# Reading a nanobody interface on YobA, one substitution at a time

The target is protein YobA from Burkholderiaceae, possibly a single domain of it, and the binder is a nanobody.

Target sequence: MLCAAALFVAQSAGAHVFPSQREPAAGSTVSAPAQVTITFDGPLEPAFSTLTVTDAAGKPVSAGNASIDAQQPDVISAPLRALAAGHYTVHWVAVASDGHRTHGDYSFDVK

Starting nanobody sequence: QVQLVESGGGLVQAGGSLRLSCAASGFTVEVWRMEWYRQAPGKEREGLAYIGGAGHGTRYADSVKGRFTISRDNAKNTVYLQMNSLKPEDTAVYYCNVVMADEDDWELNYWGQGTQVTVSA

In silico complex, binder last:
Amino acid sequence: MLCAAALFVAQSAGAHVFPSQREPAAGSTVSAPAQVTITFDGPLEPAFSTLTVTDAAGKPVSAGNASIDAQQPDVISAPLRALAAGHYTVHWVAVASDGHRTHGDYSFDVK
Amino acid sequence: QVQLVESGGGLVQAGGSLRLSCAASGFTVEVWRMEWYRQAPGKEREGLAYIGGAGHGTRYADSVKGRFTISRDNAKNTVYLQMNSLKPEDTAVYYCNVVMADEDDWELNYWGQGTQVTVSA
Repeated sequence: MLCAAALFVAQSAGAHVFPSQREPAAGSTVSAPAQVTITFDGPLEPAFSTLTVTDAAGKPVSAGNASIDAQQPDVISAPLRALAAGHYTVHWVAVASDGHRTHGDYSFDVK
Repeated sequence: QVQLVESGGGLVQAGGSLRLSCAASGFTVEVWRMEWYRQAPGKEREGLAYIGGAGHGTRYADSVKGRFTISRDNAKNTVYLQMNSLKPEDTAVYYCNVVMADEDDWELNYWGQGTQVTVSA
């Protein structure tokens, strides 16, 4: 008796997404940016993907919720409060269209 | 245990070609983003190309676009870098890297040991 094992849905390859570009770049020193933008290597689920920024004391400095333009589903950005000179950490959560979740962080400095 | 082993490096004349291989174990190359980097003596490590998990595309640094091609063979669990029109400036140690998520969904990177490419004038 052959079961339906040959018809198992193949695991969705490439379901996890990872940053391909960061503005400001990881490890960079920049003038105070008005926002942080991350471009991923695949499209994001807007309802569950997030982007926040904290200062050296861990205090949130995002000026509003992160957003994803429907015309650019691989790009998430978050507006920032006016930033003083210092060290900042970006915290991101990416949920791919099929529900796979990844998260990470990185930093930049403001001069 | 995740391991990446680069091979295929060597000495080649300018204008020549090489194909580098990155044999992976402990994970499936189809699922994760795979990358190639290089580091010349006295320089910072430079990203060259990546291939996303299946369903995602490839990207290239401007310095190698049109000359280098990243590809993967899922049956052999191996990633390749085809390097054409090589120049002396391409002389470096070449590394492959995997970007993956751990059991808590954190982004992780693992690196190979590198393979030397030397391009003579």

Every structure and every verdict on binding here is computed, not measured, so whether any of these designs really binds is unknown. Residues are numbered sequentially along each chain, without antibody numbering gaps.

## The site

The target offers a loop running from S12 to P19, with F18 as a greasy spot and H16 close by. Next to it are strand residues S20, R22 and W92, the loop residue D41, and a strand edge from R101 to D105. The site therefore mixes charges of both signs with aromatic surface.

In the starting nanobody, W32 and R33 in CDR1 reach F18, and R33 also forms a salt bridge with the target's D41. In CDR2, Y50 packs against S20 and D41, while A54 rests on A13. In CDR3, V99 and A101 cover F18, and A101 also meets H16. Further along that loop, D104 bonds through its backbone to H103, and D105 pairs with the target's R101. W106 lies on H103 and G104, and E107 forms a salt bridge with R22 while packing on F18 and W92. Both D105 and E107 also share backbone hydrogen bonds with H103.

Each variant below is built on the running best and compared with it.

## Y50L + G53A + D105Y

Q: What happens when two CDR2 positions and one CDR3 position change together, as Y50L + G53A + D105Y?

A: The trio is predicted to impair binding severely, and the starting design remains the running best. Y50 had packed on S20 and D41, and the binder's D105 had held R101 and H103; G53 had no steady contact. With the new residues, the model no longer places the nanobody confidently. Tyrosine's bulk at 105 may be hard to fit, but three simultaneous changes leave the cause open.

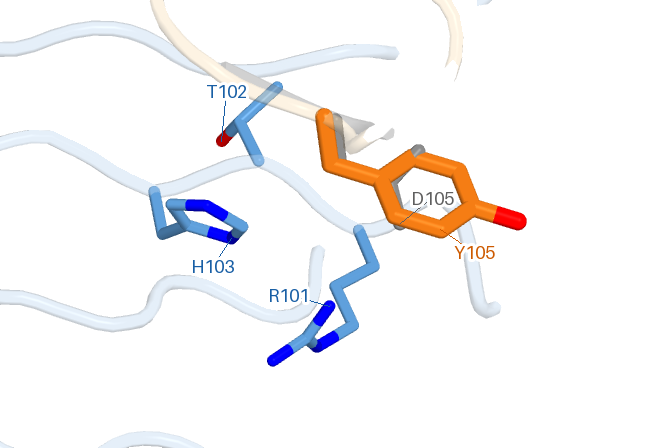
Close-up of D105Y near the target's R101, T102 and H103, with the old side chain gray, the new one orange and the target's residues blue. These views use one predicted model apiece and draw its polar contacts as dashes; a bond that most other predictions lack is treated as absent in the text.

## E30I + M100W + D105Q

Q: How does the starting design respond to E30I in CDR1 combined with M100W and D105Q in CDR3?

A: The modelled interaction gets much weaker, so this variant is set aside. E30 had no steady contact and M100 only grazed F18, whereas D105 had both its salt bridge to R101 and its backbone bond to H103. None of these positions keeps a reliable modelled contact afterwards. The larger tryptophan may crowd the loop, though the combination hides which substitution matters.

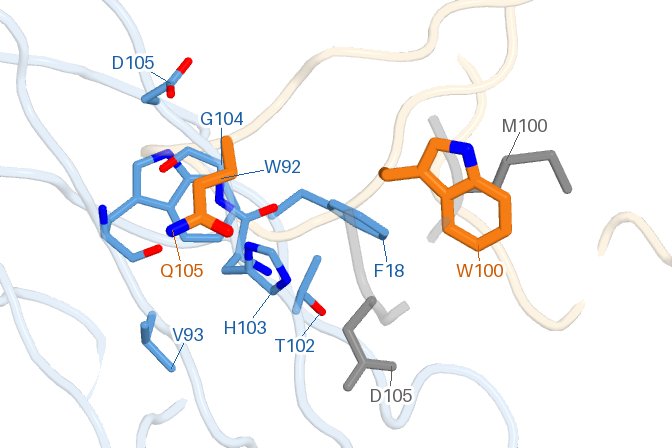
Close-up of D105Q and M100W, laid onto the earlier design's pose, with the target's F18, W92, H103 and D105 among the residues drawn.

## A54P

Q: In CDR2, what does the single substitution A54P do?

A: It is predicted to improve binding, and it becomes the running best. Alanine had rested on A13; proline packs on the neighbouring A15, and H56 of the binder now reaches V17. Proline's larger nonpolar surface probably suits this small, greasy stretch of the target's loop.

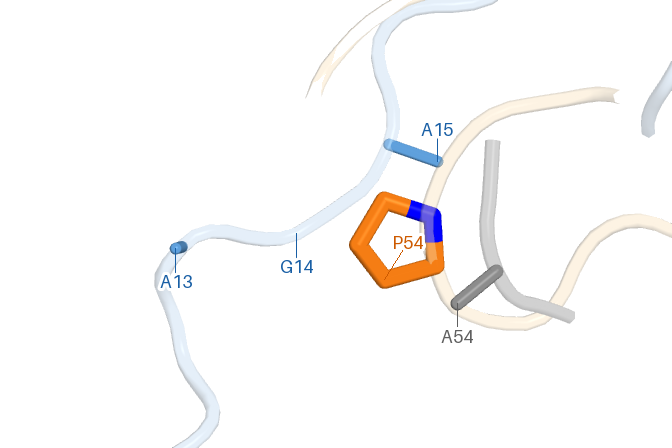
Close-up of A54P beside the target's A13, G14 and A15.

## D105Q

Q: With P54 in place, what follows from D105Q alone in CDR3?

A: Binding is predicted to suffer, and the running best stays as it was. Aspartate's salt bridge to R101 disappears, while glutamine picks up a hydrogen bond to H16 and keeps the backbone bond to H103. The contacts don't settle the matter, since one polar interaction is exchanged for another; glutamine's greater length may be part of the cost.

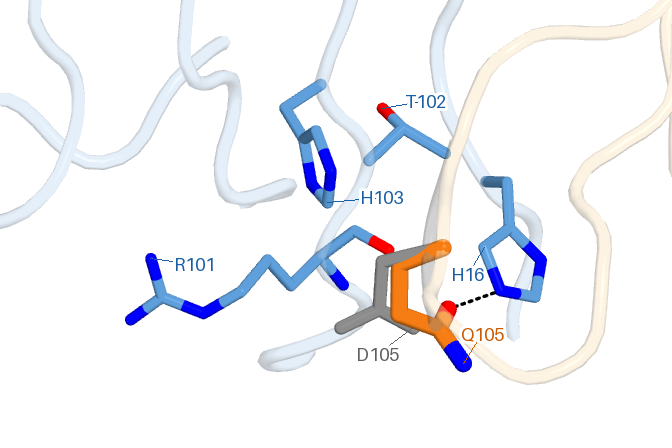
Close-up of D105Q with the target's H16, R101, T102 and H103.

## Y50R + E107P

Q: What is the effect of pairing Y50R in CDR2 with E107P in CDR3?

A: This pair makes the modelled interaction far weaker and is not carried forward. Y50 had packed on S20 and D41. E107 had paired with R22, covered F18 and W92, and bonded through its backbone to H103. No dependable placement survives. Proline has no charge to offer R22, which makes E107P a likely culprit, but Y50R is not cleared by this variant.

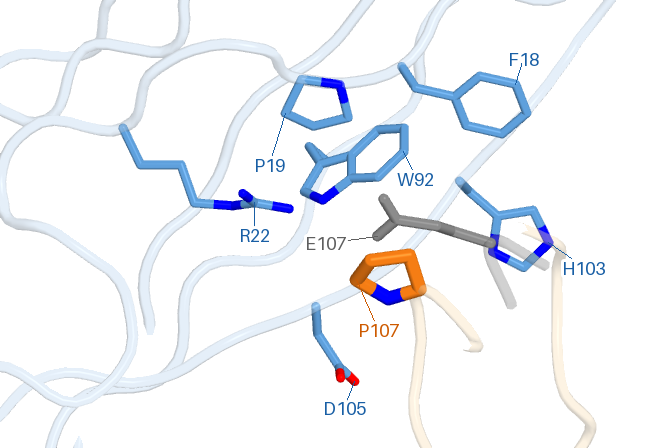
Close-up of E107P, laid onto the earlier design's pose, with the target's F18, R22, W92 and H103 among the residues drawn.

## D105G

Q: What if position 105 loses its side chain altogether, through D105G?

A: Predicted binding is about the same, and the running best is kept. The salt bridge to R101 goes, yet the backbone hydrogen bond to H103 remains. P54 also lets go of A15, and A101 of H16. The charged pair may therefore contribute little overall, with the backbone bond doing the steadier work.

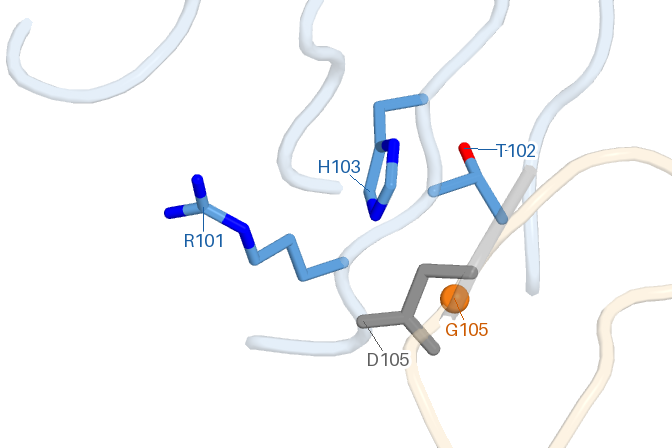
Close-up of D105G by the target's R101, T102 and H103.

## V99T

Q: Does V99T, a near match in size within CDR3, change anything?

A: Hardly: the prediction barely moves, and the running best stays put. Threonine packs on F18 just as valine did, although A101 loses its contact with H16. The similar size of the two side chains probably explains the tie.

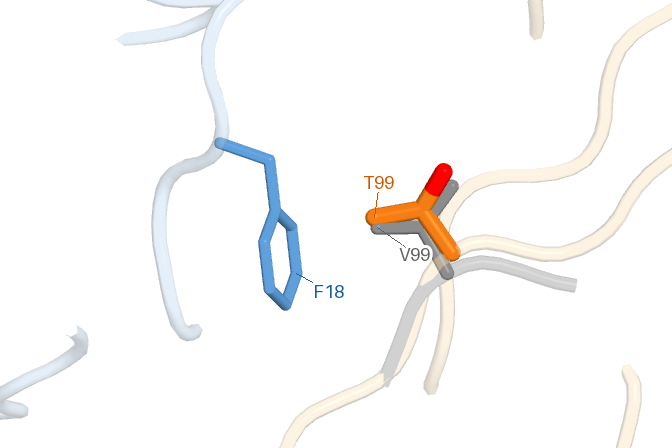
Close-up of V99T against the target's F18.

## D105I

Q: What does a greasy, branched side chain do at position 105, as D105I?

A: It is predicted to impair binding badly, and the running best is unchanged. Aspartate had paired with R101 and shared a backbone bond with H103; with isoleucine, no trustworthy arrangement emerges. A bulky nonpolar side chain is probably a poor neighbour for a charged arginine.

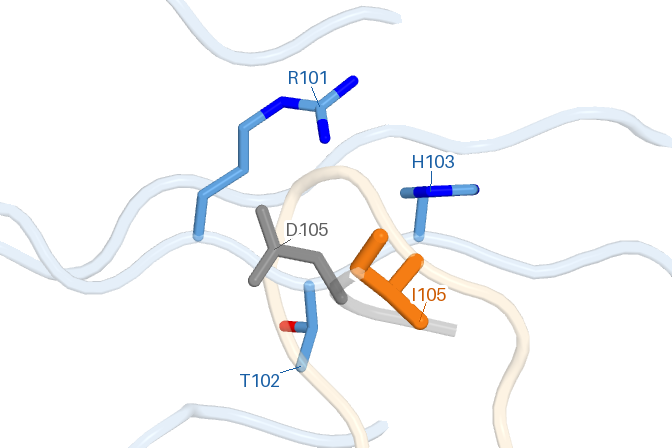
Close-up of D105I, laid onto the earlier design's pose, with the target's R101, T102 and H103.

## A101W

Q: How does CDR3 take A101W, a very large residue in place of a small one?

A: The modelled interaction gets drastically weaker, and A101 stays in the running best. Alanine had sat against H16 and F18, and the model cannot confidently position the tryptophan variant. The likeliest reason is size: there may be no room for a large ring here.

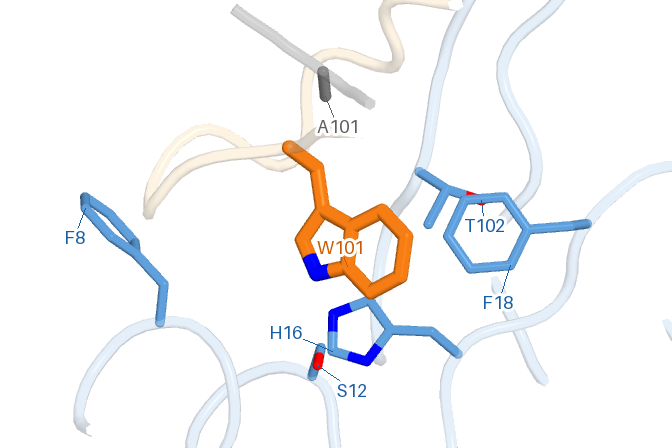
Close-up of A101W with the target's H16, F18 and T102 among the residues drawn.

## Y50F + G53Y + P54V

Q: What do three neighbouring CDR2 substitutions, Y50F + G53Y + P54V, do together?

A: They are predicted to weaken binding, so the running best holds. F50 still packs on S20 and D41, and Y53 gains packing on G14 and A15. Against that, V54 loses the contact proline had with A15, and H56 leaves A15 and V17. The new tyrosine contact apparently doesn't repay the losses, though no single substitution can be blamed.

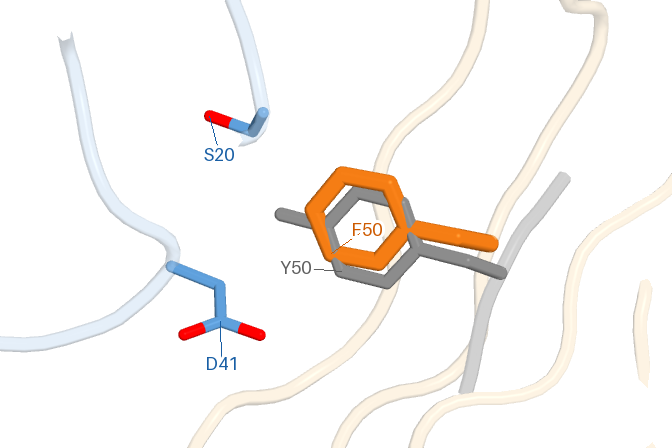
Close-up of Y50F near the target's S20 and D41.

## Y50R + V99T + W106Y

Q: What comes of Y50R in CDR2 joined with V99T and W106Y in CDR3?

A: This variant is predicted to improve binding and becomes the running best. R50 only lightly touches S20 and D41, where tyrosine had packed, and T99 stays on F18. Y106 keeps tryptophan's packing on H103 and G104 and adds a hydrogen bond to the target's D105. In CDR2, P54 and H56 lose their packing on the loop, but H56 gains a hydrogen bond to the backbone of G14. Tyrosine's polar hydroxyl may suit the strand edge, but the gain belongs to the trio.

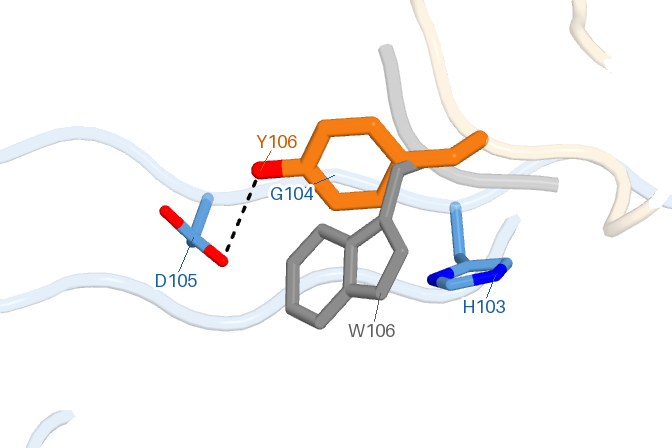
Close-up of W106Y with the target's H103, G104 and D105.

## V31D + D105G

Q: On this new background, what does V31D in CDR1 do alongside D105G in CDR3?

A: The modelled interaction gets stronger, and the pair joins the running best. V31 had merely brushed A13, and D31 has no steady contact. G105 gives up the salt bridge to R101 but keeps the backbone bond to H103. H56 trades its bond to G14 for packing on the target's D41. These contacts don't clearly explain the gain; D105G alone made little difference on an earlier background.

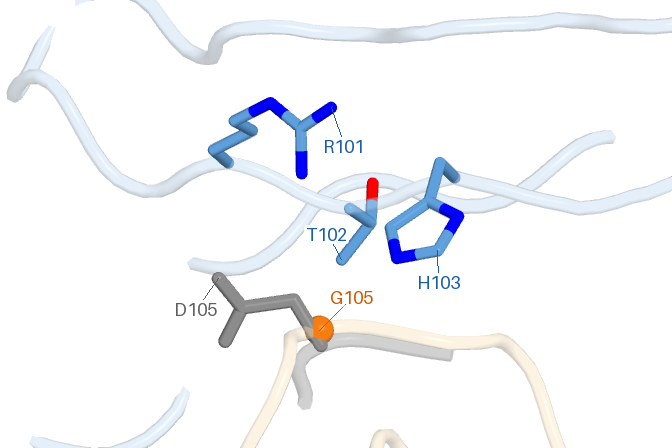
Close-up of D105G with the target's R101, T102 and H103.

## G53A + G105I

Q: What happens when both glycines are filled in, as G53A in CDR2 and G105I in CDR3?

A: Binding is predicted to be hurt severely, and both glycines stay in the running best. G53 had no steady contact, while G105 had its backbone bond to H103; neither position is confidently modelled afterwards. Isoleucine's greasy bulk is the likelier problem, as it also did badly alone at 105.

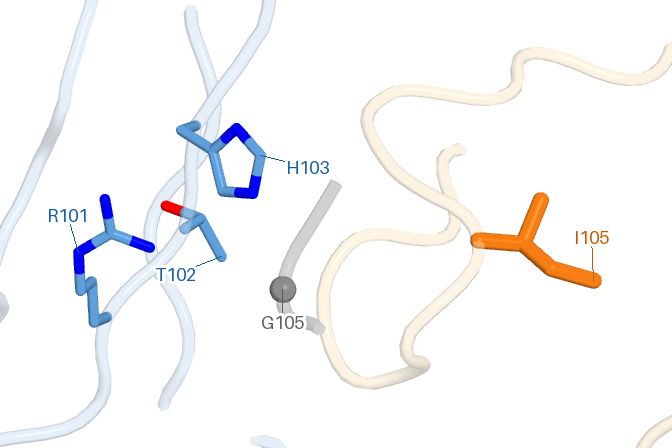
Close-up of G105I, laid onto the earlier design's pose, with the target's R101, T102 and H103.

## T99G + G105L

Q: In CDR3, can T99G and G105L be combined?

A: The prediction is a steep loss, and the running best stands. T99 had packed on F18 and G105 had bonded through its backbone to H103, but the model finds no reliable pose for the pair. Glycine has no side chain to cover F18, and leucine adds nonpolar bulk by R101; either may contribute.

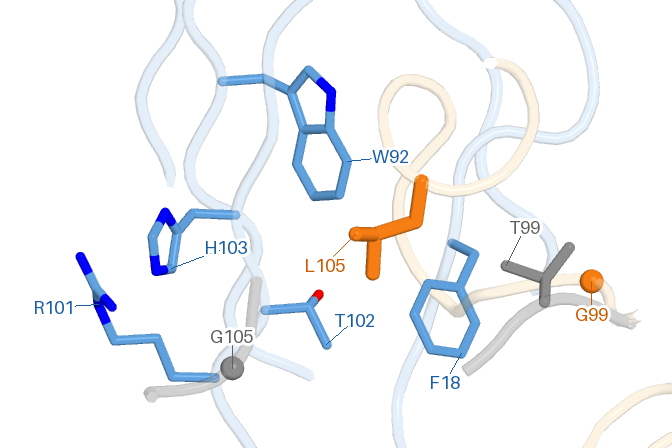
Close-up of G105L and T99G, laid onto the earlier design's pose, with the target's F18, R101 and H103 among the residues drawn.

## R50Y + P54L + G105A

Q: What is the result of R50Y + P54L in CDR2 with G105A in CDR3?

A: This variant is predicted to bind far less well and is dropped. Y50 regains packing on S20 and D41, L54 grazes G14 and A15 much as proline did, and A105 keeps the backbone bond to H103. The one listed loss is H56's packing on D41. That seems too little to explain so large a drop, and the contacts don't reveal the rest.

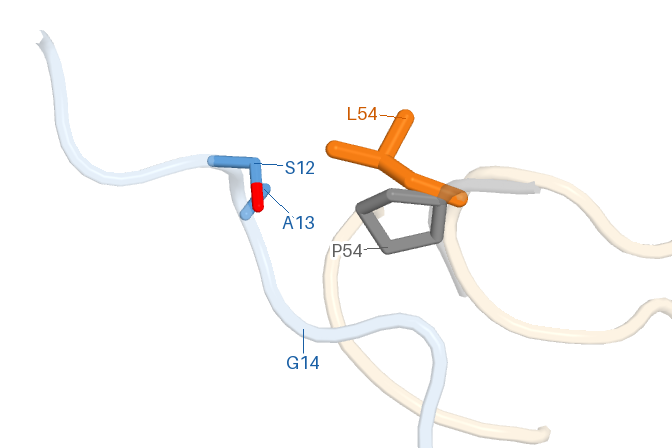
Close-up of P54L by the target's S12, A13 and G14.

## R50N + E107Q

Q: Finally, how do R50N in CDR2 and E107Q in CDR3 fare together?

A: Together they make the modelled interaction much weaker, and the running best is kept. N50 loses arginine's light touch on S20 and D41. Q107 still packs on F18 and W92 and keeps its backbone bond to H103, but the salt bridge to R22 is gone. Losing that charge pair probably matters, though R50N may share the blame.

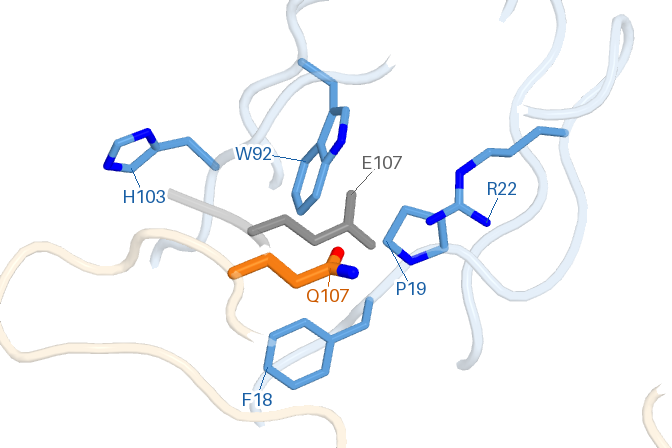
Close-up of E107Q with the target's F18, R22, W92 and H103 among the residues drawn.

## The final design

The overall best is the variant reached with V31D + D105G. Relative to the start it carries V31D, Y50R, A54P, V99T, D105G and W106Y, and it is predicted to bind far better, with a confidently modelled interface.

Final nanobody sequence: QVQLVESGGGLVQAGGSLRLSCAASGFTVEDWRMEWYRQAPGKEREGLARIGGPGHGTRYADSVKGRFTISRDNAKNTVYLQMNSLKPEDTAVYYCNVTMADEDGYELNYWGQGTQVTVSA

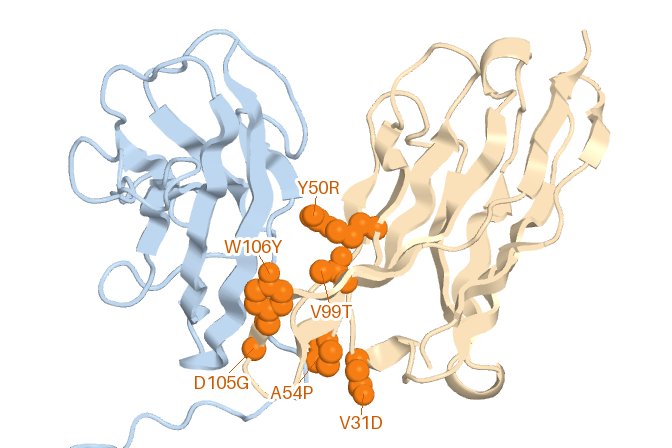
The whole final complex, with the target pale blue, the binder pale orange and the side chains that differ from the start shown as orange spheres.

## What this target wants from a binder

The predictions favor a CDR3 that lies along the target's H103 and covers F18. Position 107 favors glutamate, whose charge faces R22; both variants that replaced it did far worse, though each carried a second substitution. Position 106 favors an aromatic residue on H103 and G104, and tyrosine can also bond to the target's D105. Position 105 accepts aspartate or glycine. Isoleucine is best avoided there, glutamine was worse alone, and leucine, tyrosine and alanine failed only in company.

Facing F18, position 99 accepts valine or threonine, and position 101 favors small alanine over tryptophan. In CDR1, W32 covers H16 and F18, while R33 pairs with D41 and bonds to the backbone of F18 and P19. These two were never varied, so their importance is inferred from contacts alone.

CDR2 is harder to read. Proline at 54 helped when tested alone, and position 50 works as tyrosine or, within a successful trio, as arginine. H56 shifts its contacts from variant to variant, ending against D41. The broad lesson is to match charge at R22 and D41, keep aromatic cover where it fits, and avoid greasy bulk beside R101.